# Residue replacements in a minibinder against a DUF5655 domain-containing protein

The target is a DUF5655 domain-containing protein from Bacillaceae.

Target sequence: MNEIFSQYRFKPTKETTKATEYEHIISRDIIYTQNTKGINIVLHPDTAESLRLVQKSGGPVHSTALSAYPKRLNGGKTPIHYGYSFKFQSEEELDQFLKWLDDLFCCR

Starting binder sequence: SLEEERRRLQREIRELTVEFRRKDGQFGQAKAAGASPGEVARLERAADAAHKELLAVKGDLYVTEQDMANQ

Backbone model:
């Protein structure tokens, strides 16, 4: 898992039981993977919105593990960090997405 | 066709990249030259709008290329 991220210049910066945080070494943008079944990426809300990807996502996810992301209320009294989840059916799909994201973050 | 759409989006990205870089350069030059705060803010908004447009079309291209892969 970390090897495919390193290939596209994402380094792991924090690992918890629920998620791994990756930082793009050029742009300093942060993305996450969640420790759930399947292959996934969580994007920063501003990134997902700017790229018009919110409607293509699996929806918002709220987790204390997304510590670099903004907080928003999710039915409770305390705001919780959130982002937008994207799932992939194969490592090849993930590879193509990370390649695209690396190019985007380098030239943004 | 999806292939025609992809080519259209690629052309649009090239054009929007040039336009964003031009506006971002105008903003940077005005700021460095000590232009009025109002002029600097106007140029910043123009550069930000161009950047937002560029990012949106980059997202559209990604989606189009994924749709082509699923044909």
């Amino acid at each position: 898992m970390n090897e495919i991220f390193s290939q596209y210049r994402f380094k792991p910066t924090k690992e918890t039981t629920k998620a791994t945080e990756y930082e793009h070494i050029i742009s300093r943008d942060i993305i996450y993977t969640q420790n759930t079944k399947g292959i996934n990426i969580v994007l920063h809300p501003d990134t997902a919105e700017s790229l018009r990807l919110v409607q293509k996502s699996g929806g918002p996810v709220h987790s204390t593990a997304l510590s670099a992301y903004p907080k928003r209320l999710n039915g409770g009294k305390t705001p919780i960090h959130y982002g937008y989840s994207f799932k992939f059916q194969s490592e090849e799909e993930l590879d193509q997405f990370l390649k695209w994201l690396d190019d985007l973050f380098c030239c943004r | 066709s999806l292939e025609e759409e992809r080519r259209r989006l690629q052309r649009e990205i090239r054009e929007l990249t040039v336009e964003f870089r031009r506006k971002d350069g105008q903003f940077g030059q005005a700021k460095a030259a000590g232009a009025s705060p109002g002029e600097v803010a106007r140029l910043e908004r123009a550069a930000d709008a161009a950047h937002k447009e560029l990012l949106a079309v980059k997202g559209d291209l990604y989606v189009t290329e994924q749709d082509m892969a699923n044909q």

All structures and binding outcomes here are computed predictions, not measurements.

## Step 1: Y to L at position 62

In the starting design, the first incumbent, Y62 on binder helix 2 rests against the target's F97 and W100. Replacing it with leucine makes the design rank far worse. No reliable binding pose emerges, so new contacts cannot be assigned. Leucine is hydrophobic, but probably lacks the reach and flat surface needed to meet these two aromatic side chains.

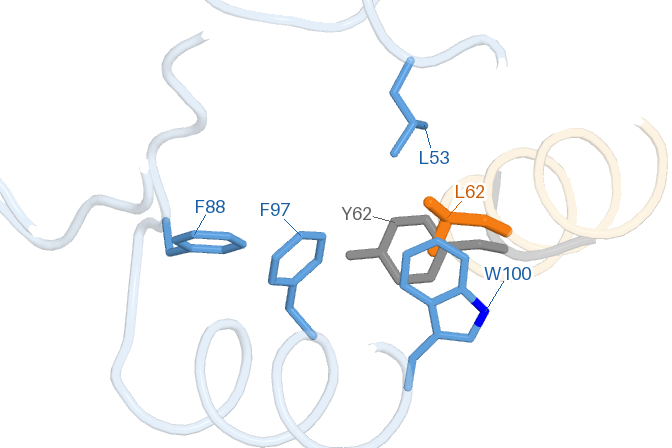
Y to L at position 62, overlaid on the incumbent's pose, with the old side chain gray, the new one orange and target residues L53, F88, F97 and W100 blue. The close-ups each come from a single predicted structure, whose polar contacts are dashed; a bond that most other predictions lack is treated as absent in the text.

## Step 2: L to E at position 55

Glutamate replaces the binder's L55, a helix 2 residue that touches S50, L51 and R108 of the target. The variant ranks worse, and its placement on the target is uncertain. Although glutamate could in principle pair with R108, the cost of pressing a charge against the nonpolar L51 may outweigh any such benefit.

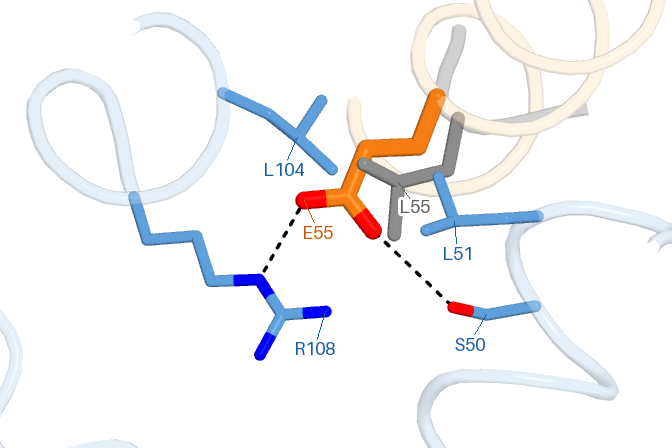
L to E at position 55, with target residues S50, L51, L104 and R108.

## Step 3: Y to F at position 62

This replacement removes only the hydroxyl from binder Y62, keeping the ring that meets target F97 and W100. It is predicted to weaken binding greatly, and the complex cannot be modelled with confidence. An aromatic ring alone thus appears insufficient. The hydroxyl seems to matter, although the incumbent's contacts show no hydrogen bond that would explain why.

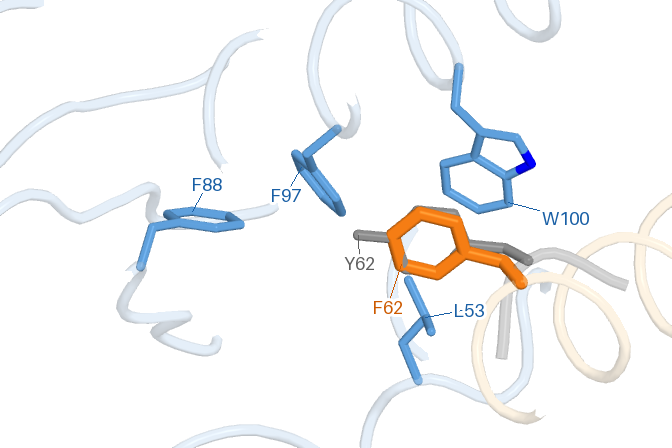
Y to F at position 62, with target residues L53, F88, F97 and W100.

## Step 4: A to N at position 56

A56 on binder helix 2 lies against the target's R52. With asparagine in its place, the design ranks far worse than the incumbent and has no dependable pose. A plausible reading is that the helix approaches the target closely here, leaving room for a methyl group but not for a larger, polar amide.

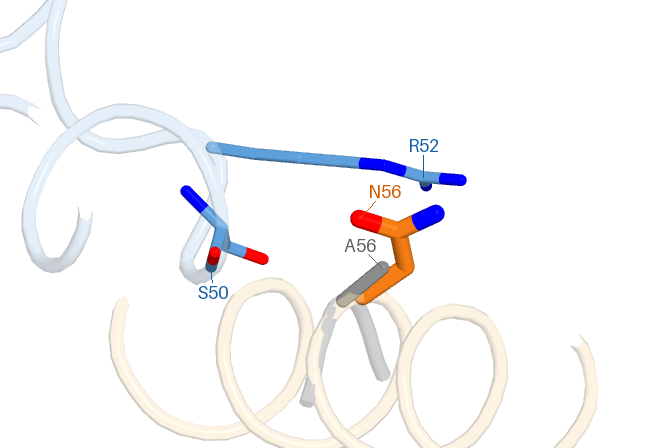
A to N at position 56, overlaid on the incumbent's pose, with target residues S50 and R52.

## Step 5: L to M at position 55

Methionine takes the place of binder L55, which contacts target S50, L51 and R108. The ranking is essentially unchanged, and the incumbent keeps leucine. M55 still touches R108 but exchanges S50 and L51 for the target's L104. Taken with the glutamate result, this suggests that the position needs nonpolar character more than one exact shape.

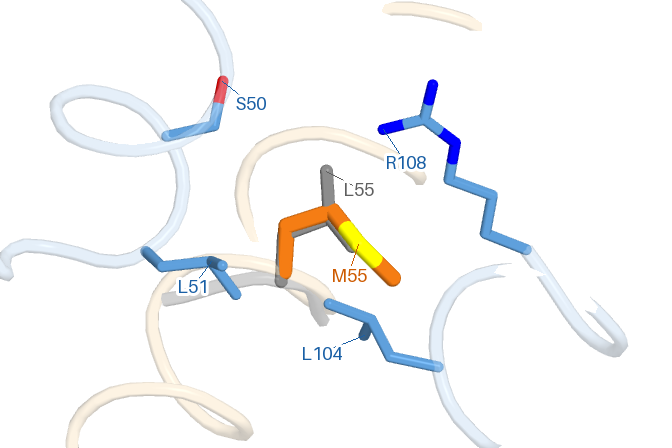
L to M at position 55, with target residues S50, L51, L104 and R108.

## Step 6: Y to A at position 62

Alanine cuts binder Y62 back to a methyl group, removing the ring that lies against target F97 and W100. Predicted binding is much weaker, with no well-defined arrangement of the two chains. Lost aromatic packing probably contributes. Since leucine and phenylalanine also fail to stand in for it, the whole tyrosine side chain appears to be important.

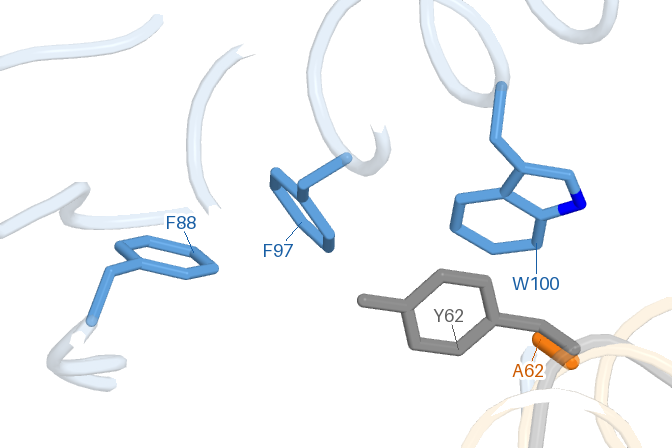
Y to A at position 62, overlaid on the incumbent's pose, with target residues F88, F97 and W100.

## Step 7: R to E at position 6 and H to R at position 51

R6 on binder helix 1 has no consistent target contact, whereas H51 on helix 2 leans on the target's R108. Changing them to glutamate and arginine, respectively, gives a design that ranks far worse. Its pose is too uncertain to interpret. Repulsion between the new R51 and target R108 is a possible cause, but this step cannot separate the two replacements.

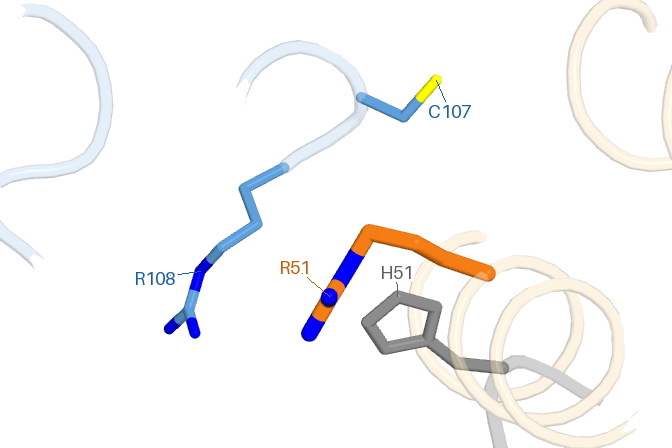
H to R at position 51, with target residues C107 and R108.

## Step 8: E to R at position 5 and R to E at position 6

These replacements swap adjacent charges on binder helix 1, where neither E5 nor R6 steadily touches the target. The variant ranks better and becomes the incumbent, carrying both forward. The new residues also lack stable target contacts, so the interface does not explain the gain; altered charge interactions within the binder might. Tolerance of E6 here casts suspicion on R51 in step 7, without proving it responsible.

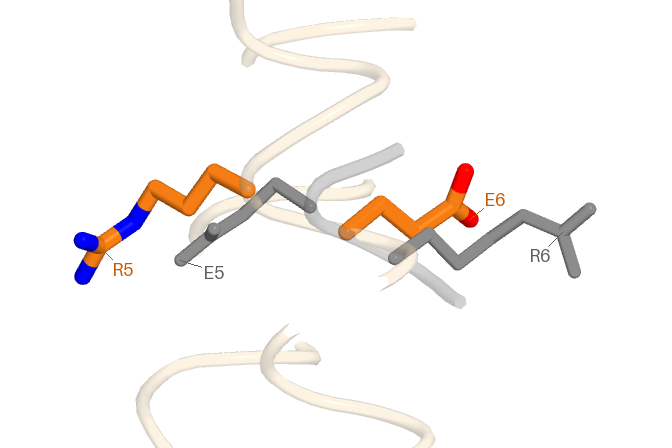
E to R at position 5 and R to E at position 6, with no target residue near enough to draw.

## Step 9: I to V at position 13

Valine shortens I13, a binder helix 1 residue without a lasting target contact, by one carbon. The replacement is predicted to strengthen binding and is retained in the incumbent. V13 does not engage the target either. An indirect effect on how the binder's helices fit together is conceivable, but the contacts offer no explanation.

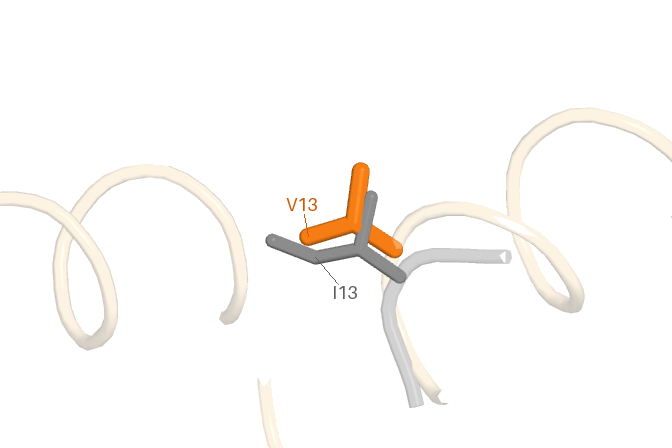
I to V at position 13, with no target residue near enough to draw.

## Step 10: H to W at position 51

Binder H51, which sits against target R108, becomes tryptophan. This design ranks better and takes over as the incumbent. W51 touches both C107 and R108 of the target, and R108 acquires further binder partners: F20 on helix 1 packs against it, and D48 on helix 2 forms a salt bridge with it. The broad indole ring probably covers more of the target's C-terminal end and may help position R108 for these interactions.

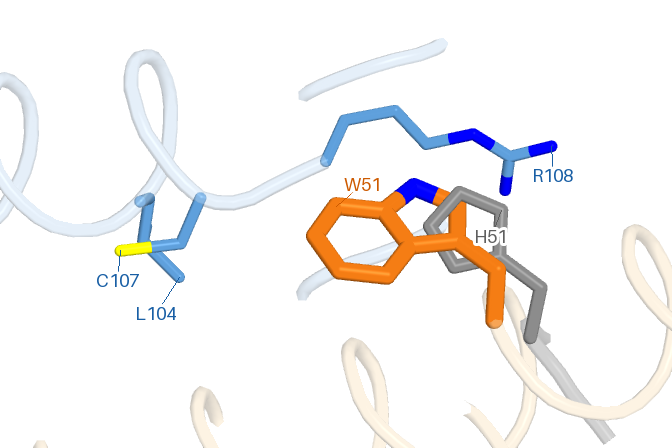
H to W at position 51, with target residues L104, C107 and R108.

## Step 11: V to N at position 63

V63 on binder helix 2 is in contact with the target's K56. Asparagine at this position is predicted to weaken binding sharply. N63 still meets K56, and binder D60 adds packing against target R52, so no lost contact accounts for the drop. Valine may better suit the nonpolar stem of the lysine, where an amide could shed water without gaining a hydrogen bond.

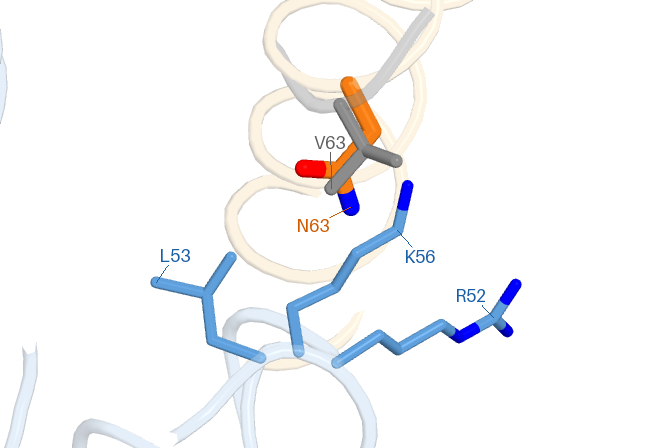
V to N at position 63, with target residues R52, L53 and K56.

## Step 12: W to F at position 51

Phenylalanine substitutes for binder W51, whose ring lies on target C107 and R108. The result ranks worse, so tryptophan stays. F51 reaches the same target residues, which suggests that the difference lies in how well they are covered. An indole offers more surface than a phenyl ring and generally interacts more favorably with the charged group of arginine.

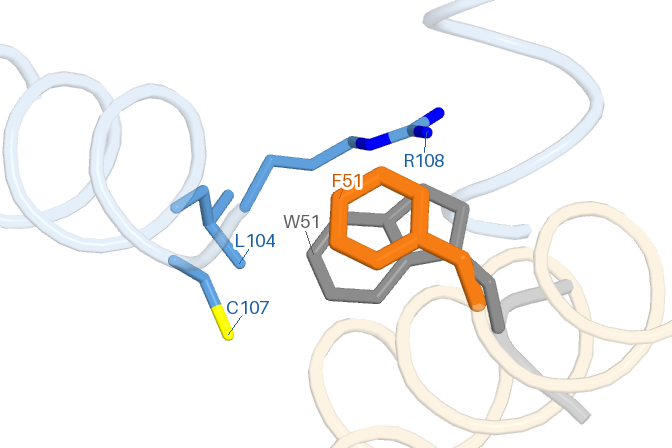
W to F at position 51, with target residues L104, C107 and R108.

## Step 13: D to P at position 48

In the incumbent, D48 on helix 2 forms a salt bridge with target R108. The proline variant ranks far worse. P48 makes no persistent contact with the target, and binder F20 also loses its hold on R108. Besides removing the charge, proline lacks a backbone amide hydrogen and probably distorts the helix that carries most of the interface.

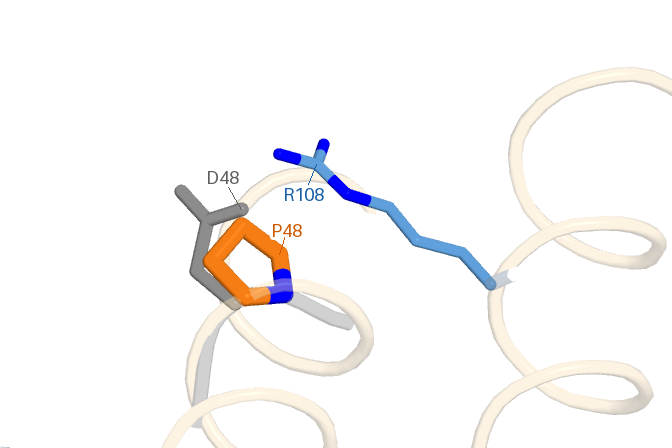
D to P at position 48, with target residue R108.

## Step 14: G to W at position 59

G59 on binder helix 2 only grazes the target's L51 and W100. Introducing tryptophan is predicted to weaken binding severely, and no convincing complex is obtained. The light contact of glycine need not signal a cavity to fill. More likely, the absence of a side chain lets the helix sit close to the target, and a bulky ring prevents that approach.

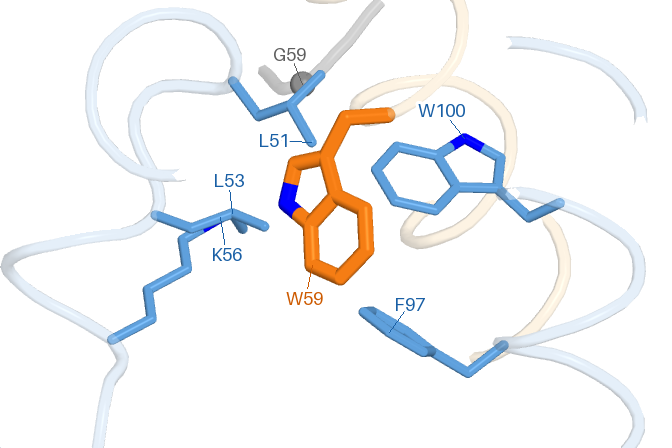
G to W at position 59, with target residues L51, L53, K56, F97 and W100.

## Step 15: D to T at position 48

Neutral threonine replaces binder D48, the charged partner of target R108. The design ranks worse than the incumbent. T48 has no regular target contact, and loss of the salt bridge is the likely cause. The penalty is smaller than with proline and the binder's F20 contact survives, consistent with proline imposing an additional cost on the backbone.

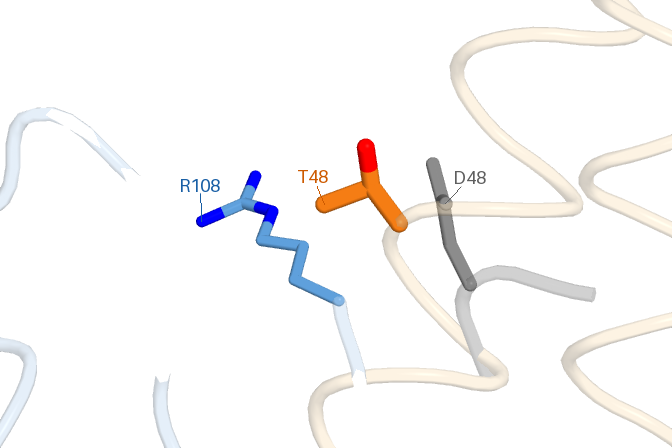
D to T at position 48, with target residue R108.

## Step 16: W to Y at position 51 and A to D at position 56

Tyrosine replaces binder W51, which contacts target C107 and R108. Aspartate replaces binder A56, which touches target R52 and shares a backbone-to-backbone hydrogen bond with target S50. Together they make the design rank far worse.

The binder shifts on the target. Y51 hydrogen-bonds to target D29 and rests against it and C107, while D56 touches target S50 and hydrogen-bonds to it and, through a backbone interaction, to R52. Binder F20 and L54 now meet C107, and binder K58 hydrogen-bonds to the backbone of target L104. However, the salt bridge from binder D48 to R108 disappears, as does the packing of binder L55 against S50 and L51. The new contacts apparently do not compensate, though neither replacement can be blamed alone.

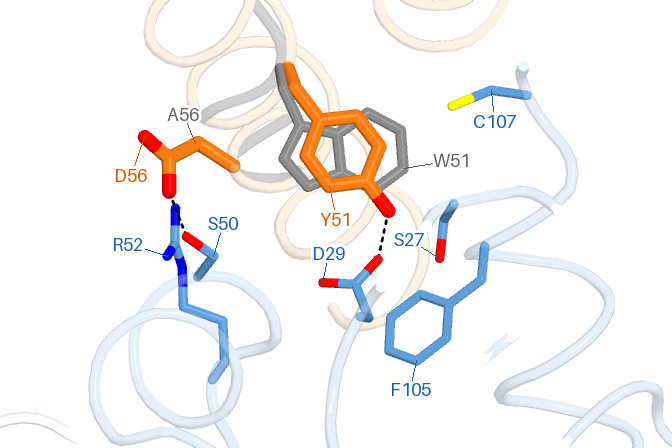
W to Y at position 51 and A to D at position 56, with the incumbent overlaid on the new pose and target residues S27, D29, S50, R52, F105 and C107 drawn.

## Step 17: A to Y at position 56

Binder A56, beside target R52 and hydrogen-bonded to the backbone of target S50, becomes tyrosine. A large weakening of binding is predicted, and the binder cannot be placed reliably. As with asparagine, the larger side chain probably crowds a spot where the two backbones come close.

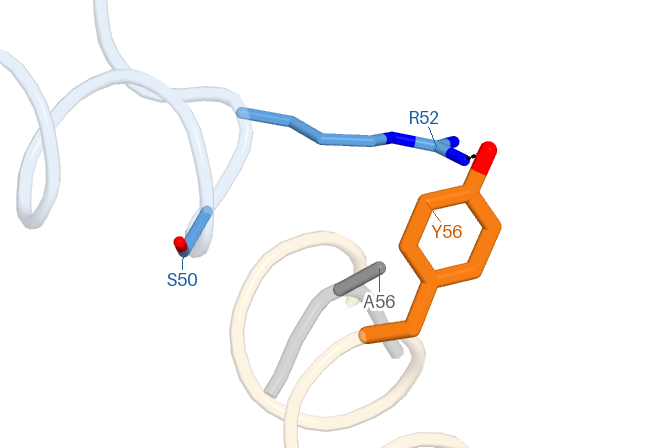
A to Y at position 56, with target residues S50 and R52.

## The retained replacements

The best design is the incumbent from step 10, which ranks far better than the start. It combines E to R at position 5, R to E at position 6, I to V at position 13 and H to W at position 51, and its interface is predicted with confidence.

Final binder sequence: SLEERERRLQREVRELTVEFRRKDGQFGQAKAAGASPGEVARLERAADAAWKELLAVKGDLYVTEQDMANQ

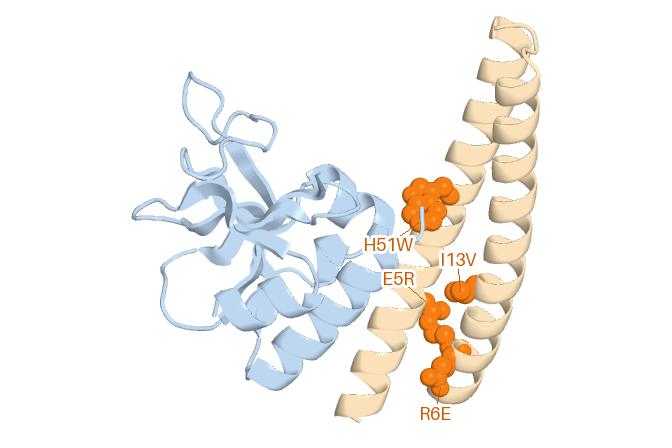
The whole final complex, with the target pale blue, the binder pale orange and the side chains that differ from the start as orange spheres.

## What the predictions favor

The predictions favor an interface carried mainly by binder helix 2. It presents tyrosine at position 62 to target F97 and W100, valine at 63 to target K56, and leucine at 55 to target S50 and L51, with methionine a comparable alternative to that leucine. At the target's C-terminal end, tryptophan at 51 covers C107 and R108, while aspartate at 48 pairs with R108 and binder F20 lies against it. Binder D60 and D67 form salt bridges with target R52 and K56, respectively, although neither they nor F20 are tested by replacement. Helix 1 changes outside the interface can also improve the ranking, for reasons that remain unclear.

The modelled outcomes argue for keeping binder positions 56 and 59 small. They also argue against trimming Y62 even by its hydroxyl, placing glutamate at 55 or asparagine at 63, shrinking the ring at 51 or possibly adding a positive charge there, and removing the negative charge at 48, especially with proline.